User: The target is a nucleotidyltransferase from Micrococcaceae: MTEPVEVLADPSGVPVRVQWHSRWYVVLGEPARWFQRRAWWLETSRAERGRQGLVSHKIWRLELRLEAAPAAQSRTVDVVHDVHSGRWRVVRVHE
The starting binder is an antibody Fv: VH: EVQLVQSGAEVKKPGASVKVSCKASGYTFTDYAMHWVRQAPGQGLEWIGYILPASGETTYRRKFQGRVTMTADTSTSTVYMELSSLRSEDTAVYYCARRDGPDQALGYWGQGTLVTVSS VL: DVQVTQSPSSLSASVGDRVTITCRSSQSDYDGYENYNLSWYLHKPGKAPQLLIYEVSNRASGVPDRFSGSGSGTDFTLTISSLQPEDFATYYCQQHSLNTRTFGQGTKVEIK

The predicted pose of the binder on its target:
């Protein structure tokens, strides 16, 4: 369902480059964060519920263009950053 | 400290063009988009678009496409917005603005540039 | 483009009054996600706009705690708990979706 991905972010935490399927992509435009609420009892520790479980998961919709092929059509993916593990994951690929 | 300093007021005739500058300091210029927002007299705030200084890529609100051009000069940390085919309705104060965090809200603003279009 | 509509367009109030301004978005969610990219700005003639609230309810740095934001879905609210003389201004909500940003038409708060 989800797959790991390497994301390089700017100093404020906004994704700017992504390594996906062993290729580097540039993030086009100024990406936005979206929110998905989830039940804390399914995934989080009991101690973290008050902080993490009340804060919706933040999803970035990224428009990606291959660095090696500037003329290629962009691809759109949704990624999430798990702040506890430090990992980024692709959770959705659009068309 | 983040600062956005804009060029001075302009008076233009209908049909002319205007080019407003916004010089940025206090941060890495190429890390952030620069947005432009205007307010005509008696009207609300109106978002025009943004430029990404690192790549030069732009996004414009549809009503301005074909009349607005944004450029960036990374050597001077300056963004320019040029609006062509000016009409009296383009009389407004023009602001450059930058987000302050990943939340995408516009927390840093230039002082504004009055552009007056009169016959 | 997302569209946002503020209510009321203007209001008259006295110092010390509680003021409530609403913002209704044309977009309740985005592709199954909640759009909480909603912010509030204060604007006075001759000055740059000032960010008050971001992500629905977070006060920007230096903003007094008399300003609060709330809401969900399509309905969002800015509240000024006790109006001060410096609060007579025009207030704008702003929401963004994808690459675009849309301001509401504004709410002018005038002295009664």
Where does it sit?

Model: It covers target strands around Arg33, Trp60 and Arg61, plus loops carrying Asp10 and Glu30. Numbering is sequential along each chain. All structures and binding changes here come from computational prediction, not measurement.

User: Does light-chain H96A make this a weaker binder?

Model: No, predicted binding is essentially unchanged. His96 in CDR-L3 rests against target Ala32, and alanine gives up that apparently dispensable contact. The starting design remains the current lead.

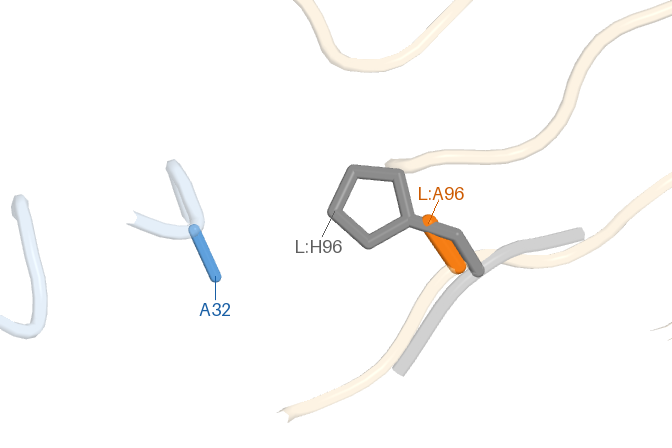
Light-chain H96A beside target Ala32, with the old side chain gray, the new one orange and target residues blue. The close-ups each come from a single predicted structure, whose polar contacts are dashed; some don't hold up in repeat predictions, and the text doesn't count them.

User: Tell me if heavy-chain P102I with light-chain Y30D, L98F and N99Q compromises binding.

Model: It doesn't; it strengthens predicted binding, and this variant becomes the current lead. In CDR-H3, Ile102 keeps proline's contacts with target Arg33 and Trp60 and adds Gly13. Light-chain Phe98 meets target Arg61, and Gln99 hydrogen-bonds to target Glu63 and the Leu28 backbone, whereas their predecessors only grazed the surface. Light-chain Asp30 loses tyrosine's hold on target Trp34 and Arg61. No single substitution can take the credit.

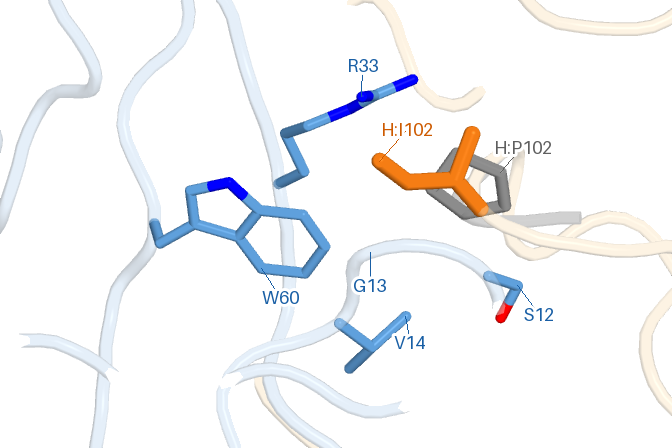
Heavy-chain P102I near target Gly13, Arg33 and Trp60.

User: Does heavy-chain E57V with light-chain Y36N, S97K and F98I sacrifice binding strength?

Model: Yes, predicted strength drops, so the lead stays. Heavy-chain Val57 loses glutamate's hydrogen bond to the target Gly29 backbone. Light-chain positions 36 and 98 still touch target Phe35 and Arg61, respectively, and 97 stays peripheral. The cause cannot be isolated.

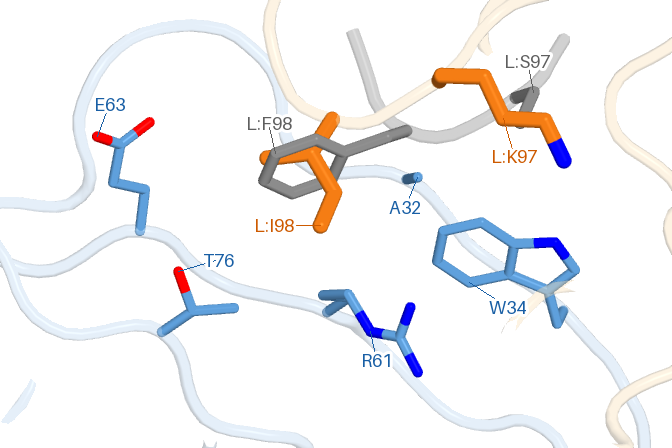
Light-chain F98I and S97K near target Ala32, Trp34 and Arg61.

User: True or false: the light-chain Y33D variant binds less tightly than the current lead.

Model: False; modelled binding is roughly equal, and the lead stays. Tyr33 in CDR-L1 lies against target Ile59 and hydrogen-bonds to Asp78. Aspartate instead forms a salt bridge with target Arg61, but sits near the like-charged Asp78, while light-chain Asp31 loses its own Arg61 bridge. These effects may cancel.

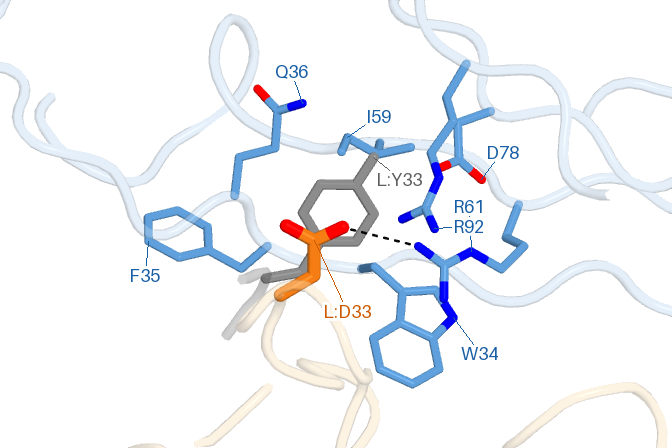
Light-chain Y33D near target Ile59, Arg61 and Asp78.

User: Say we put in light-chain Y36E. Gain, loss, or no real change?

Model: No real change is predicted, so Tyr36 stays. Both side chains touch target Phe35, suggesting that this contact does not require an aromatic partner.

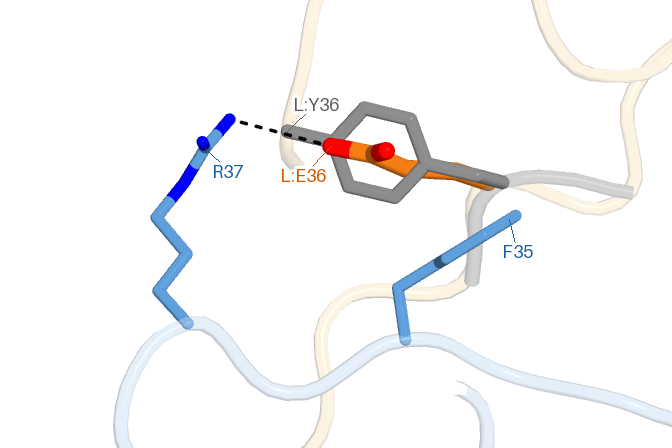
Light-chain Y36E near target Phe35 and Arg37.

User: If heavy-chain E57R went in, would the complex be more or less stable?

Model: About equally stable in the prediction. This CDR-H2 position trades its hydrogen bond to target Gly29 for contact with Leu28 and a salt bridge to Glu63. The new charge pair brings no clear benefit and is not kept.

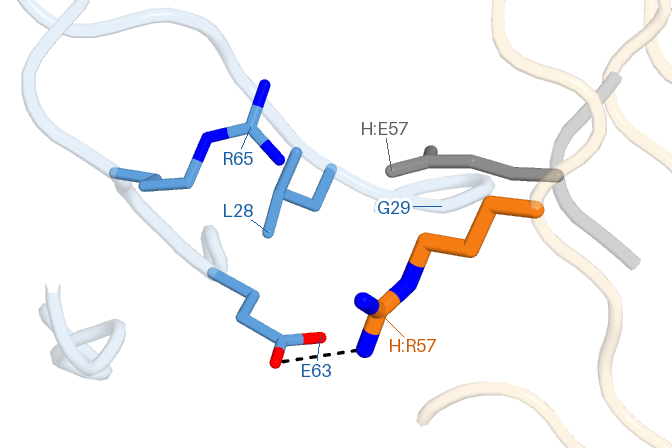
Heavy-chain E57R near target Leu28, Gly29 and Glu63.

User: Does light-chain F98L make this a weaker binder?

Model: No, computed binding is about the same. Leucine still leans on target Arg61, so a smaller hydrophobic side chain seems sufficient in this background. The lead retains Phe98.

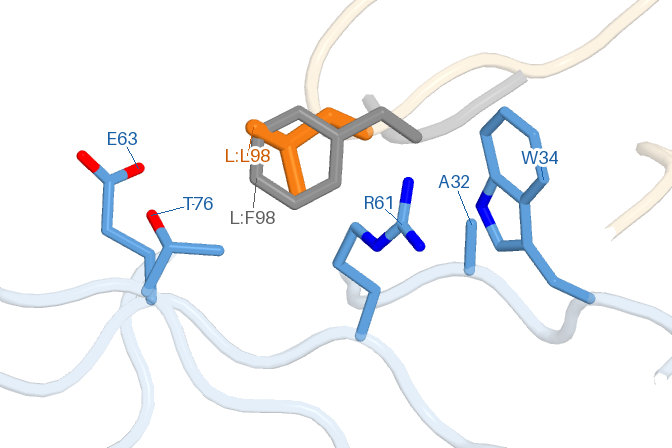
Light-chain F98L near target Ala32, Arg61 and Glu63.

User: Tell me if heavy-chain R99I and I102N with light-chain G32D and Y36F compromise binding.

Model: Yes, predicted binding is severely compromised, and none is kept. The variant cannot be placed reliably on the target, so its contacts are unknown. In the lead, heavy-chain Arg99 forms salt bridges with target Asp10 and Glu30, and heavy-chain Ile102 sits against Trp60. Light-chain Tyr36 touches target Phe35, while Gly32 has no stable partner. Losing the charge pairs and hydrophobic contact is a plausible cause, though unproven.

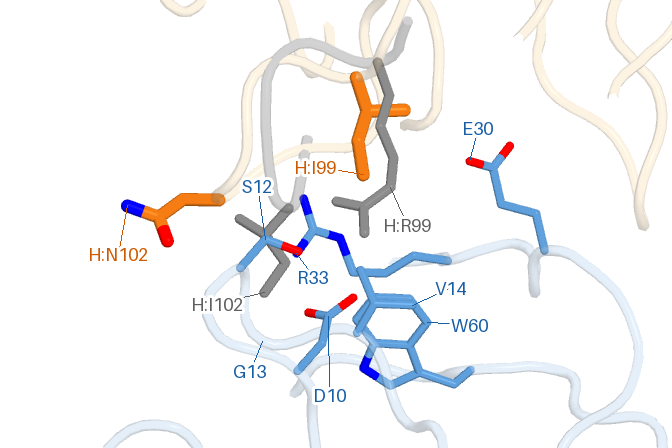
Heavy-chain I102N and R99I with target Asp10, Glu30, Arg33 and Trp60.

User: Does heavy-chain D103Q sacrifice binding strength?

Model: No, predicted strength is preserved. Either residue only brushes target Arg33, which may be why removing the charge matters little. The lead is unchanged.

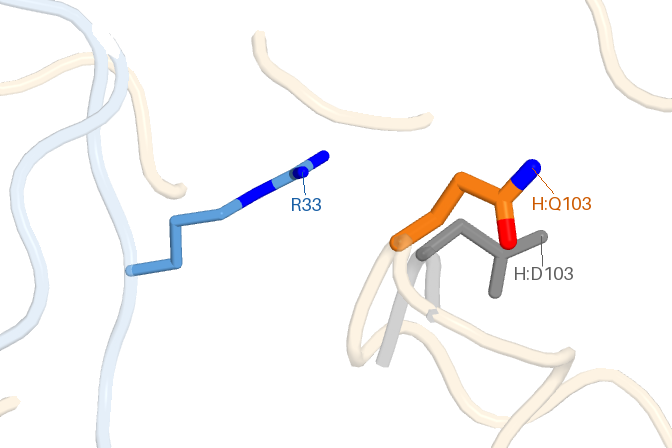
Heavy-chain D103Q beside target Arg33.

User: True or false: the heavy-chain Q104M variant binds less tightly than the current lead.

Model: False; it is predicted to bind more tightly and becomes the current lead. Glutamine's hydrogen bond to the target Pro31 backbone gives way to methionine nestling against Glu30 and Trp60. A flexible, nonpolar side chain in this part of CDR-H3 probably suits the tryptophan ring better.

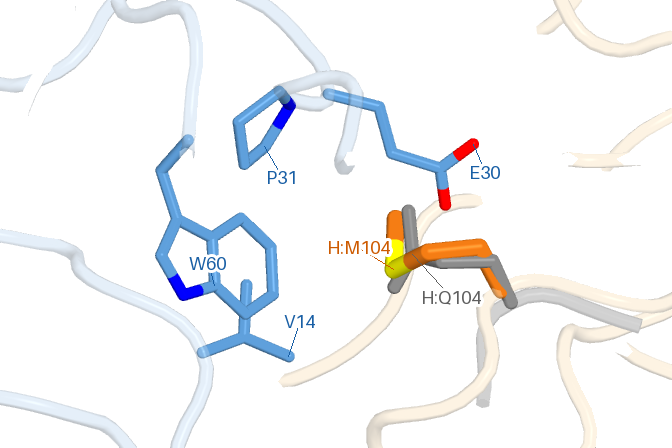
Heavy-chain Q104M near target Glu30, Pro31 and Trp60.

User: Say we put in heavy-chain I102Y. Gain, loss, or no real change?

Model: A predicted loss, so Ile102 stays. Tyrosine keeps the contacts with target Gly13, Arg33 and Trp60 and even adds a backbone hydrogen bond to Arg33, though light-chain His96 loses touch with target Ala32. The contacts do not readily explain the result; the ring may be too bulky.

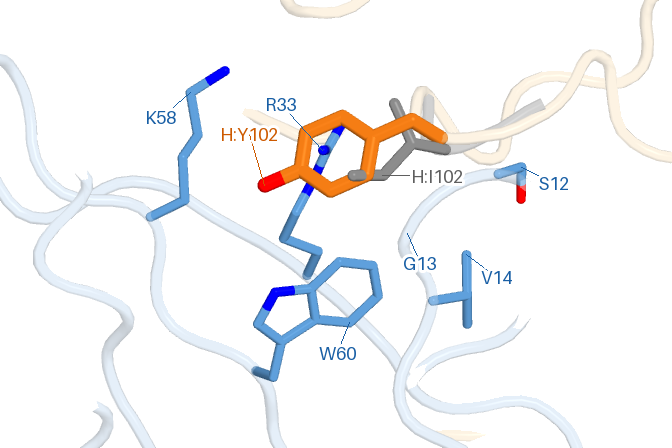
Heavy-chain I102Y near target Gly13, Arg33 and Trp60.

User: If heavy-chain E57N went in, would the complex be more or less stable?

Model: More stable, as modelled, making this the current lead. Glutamate touches target Leu28 and hydrogen-bonds to the Gly29 backbone, whereas asparagine merely skims Leu28. Elsewhere, heavy-chain Met104 gains contact with target Pro31, and heavy-chain Arg99 loses its bridge to Glu30. These shifts leave the improvement largely unexplained.

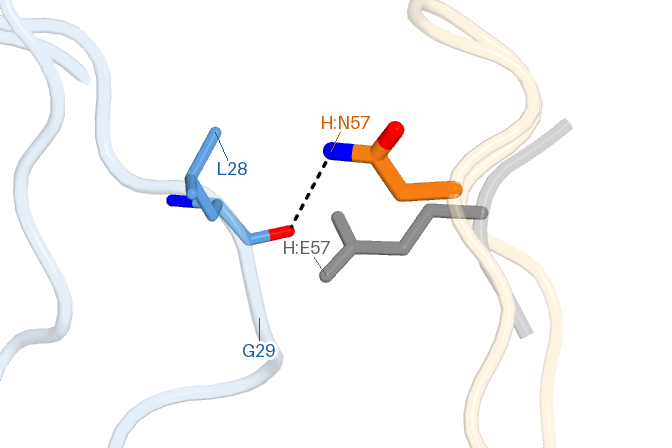
Heavy-chain E57N near target Leu28 and Gly29.

User: Does light-chain Q99T make this a weaker binder?

Model: Yes, it is predicted to be weaker, so Gln99 stays. Glutamine hydrogen-bonds to target Glu63, while threonine finds no lasting partner, probably because it is too short to reach.

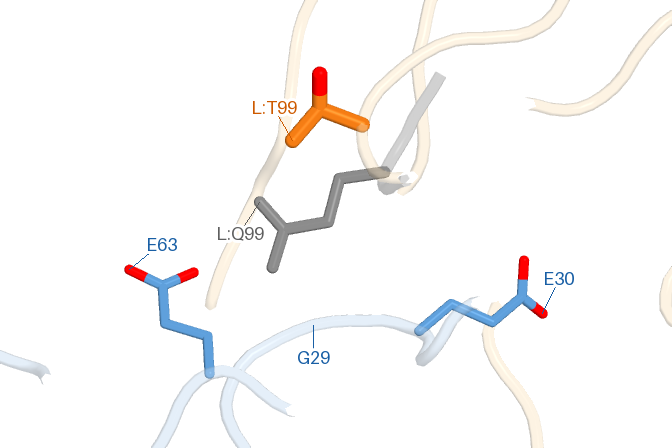
Light-chain Q99T near target Gly29, Glu30 and Glu63.

User: Tell me if heavy-chain I102V with light-chain F98L, Q99G and R101K compromises binding.

Model: Yes, computed binding suffers, and the lead stands. Light-chain Phe98 by now spans target Ala32, Arg61, Leu62, Glu63 and Thr76, whereas leucine reaches only Pro31 and Arg61. Light-chain Gly99 loses the bond to target Glu63, though Lys101 preserves arginine's salt bridge to target Glu30. Heavy-chain Val102 still touches target Arg33 and Trp60 but lacks the backbone hydrogen bond. Any of these substitutions could contribute.

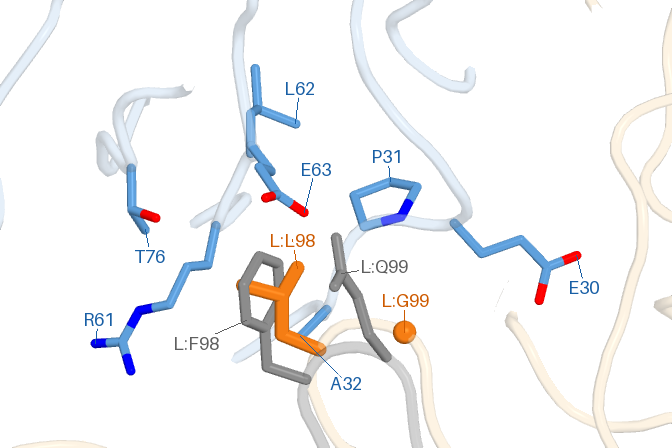
Light-chain F98L and Q99G near target Pro31, Arg61 and Glu63.

User: Does light-chain R101Y sacrifice binding strength?

Model: Yes, predicted strength falls sharply, so Arg101 stays. Its salt bridge to target Glu30 becomes a hydrogen bond from neutral tyrosine. Heavy-chain Arg99 regains its bridge to Glu30 without making up the loss, suggesting that this carboxylate needs a positive partner from CDR-L3.

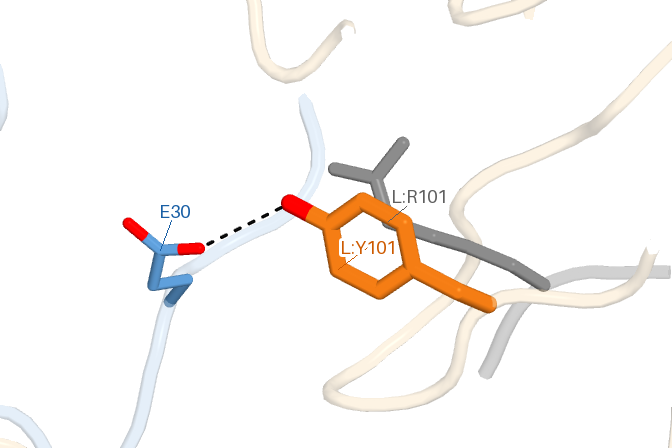
Light-chain R101Y beside target Glu30.

User: True or false: the light-chain F98R variant binds less tightly than the current lead.

Model: True, it is expected to bind less tightly and is not kept. Arginine forms a salt bridge with target Glu63, but phenylalanine's broad contact disappears, as does the bond from light-chain Gln99 to Glu63. The charge pair apparently cannot replace them.

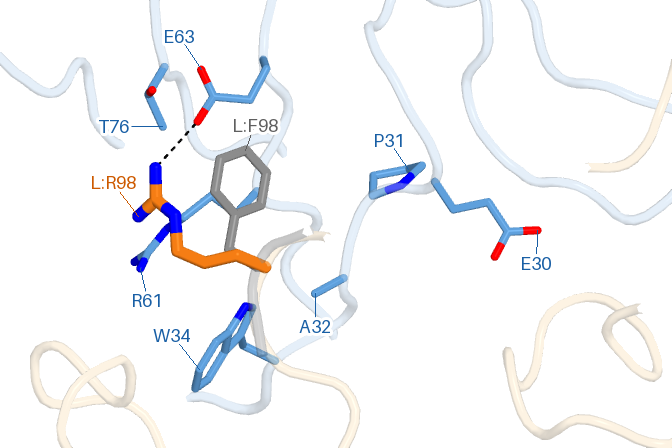
Light-chain F98R near target Ala32, Arg61, Glu63 and Thr76.

User: Which design is best overall?

Model: It carries heavy-chain E57N, P102I and Q104M with light-chain Y30D, L98F and N99Q. Its predicted binding is far better than the starting design's, with moderate confidence in the modelled interface.
Its sequence is: VH: EVQLVQSGAEVKKPGASVKVSCKASGYTFTDYAMHWVRQAPGQGLEWIGYILPASGNTTYRRKFQGRVTMTADTSTSTVYMELSSLRSEDTAVYYCARRDGIDMALGYWGQGTLVTVSS VL: DVQVTQSPSSLSASVGDRVTITCRSSQSDDDGYENYNLSWYLHKPGKAPQLLIYEVSNRASGVPDRFSGSGSGTDFTLTISSLQPEDFATYYCQQHSFQTRTFGQGTKVEIK

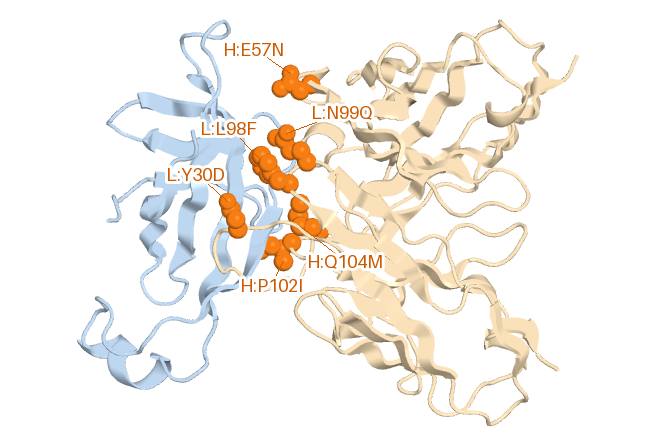
The final complex, with the target pale blue, the binder pale orange and side chains that differ from the start as orange spheres.

User: What does this target want from a binder?

Model: The predictions favor positive charge facing its acidic loops: light-chain Arg101 at target Glu30 and probably heavy-chain Arg99 at target Asp10, though the latter is only changed within a group. Around target Trp60 they favor medium-sized hydrophobic side chains, namely heavy-chain Met104 and Ile102. Along the target strand from Arg61 to Glu63, they favor a hydrophobic residue such as light-chain Phe98 beside a long hydrogen-bond donor, light-chain Gln99. Asparagine is preferred at heavy-chain 57 for unclear reasons, while light-chain 33, 36 and 96 and heavy-chain 103 each tolerate a substitution.

The changes to avoid, on these predictions, are tyrosine at light-chain 101 or heavy-chain 102, a short side chain at light-chain 99, and arginine at light-chain 98.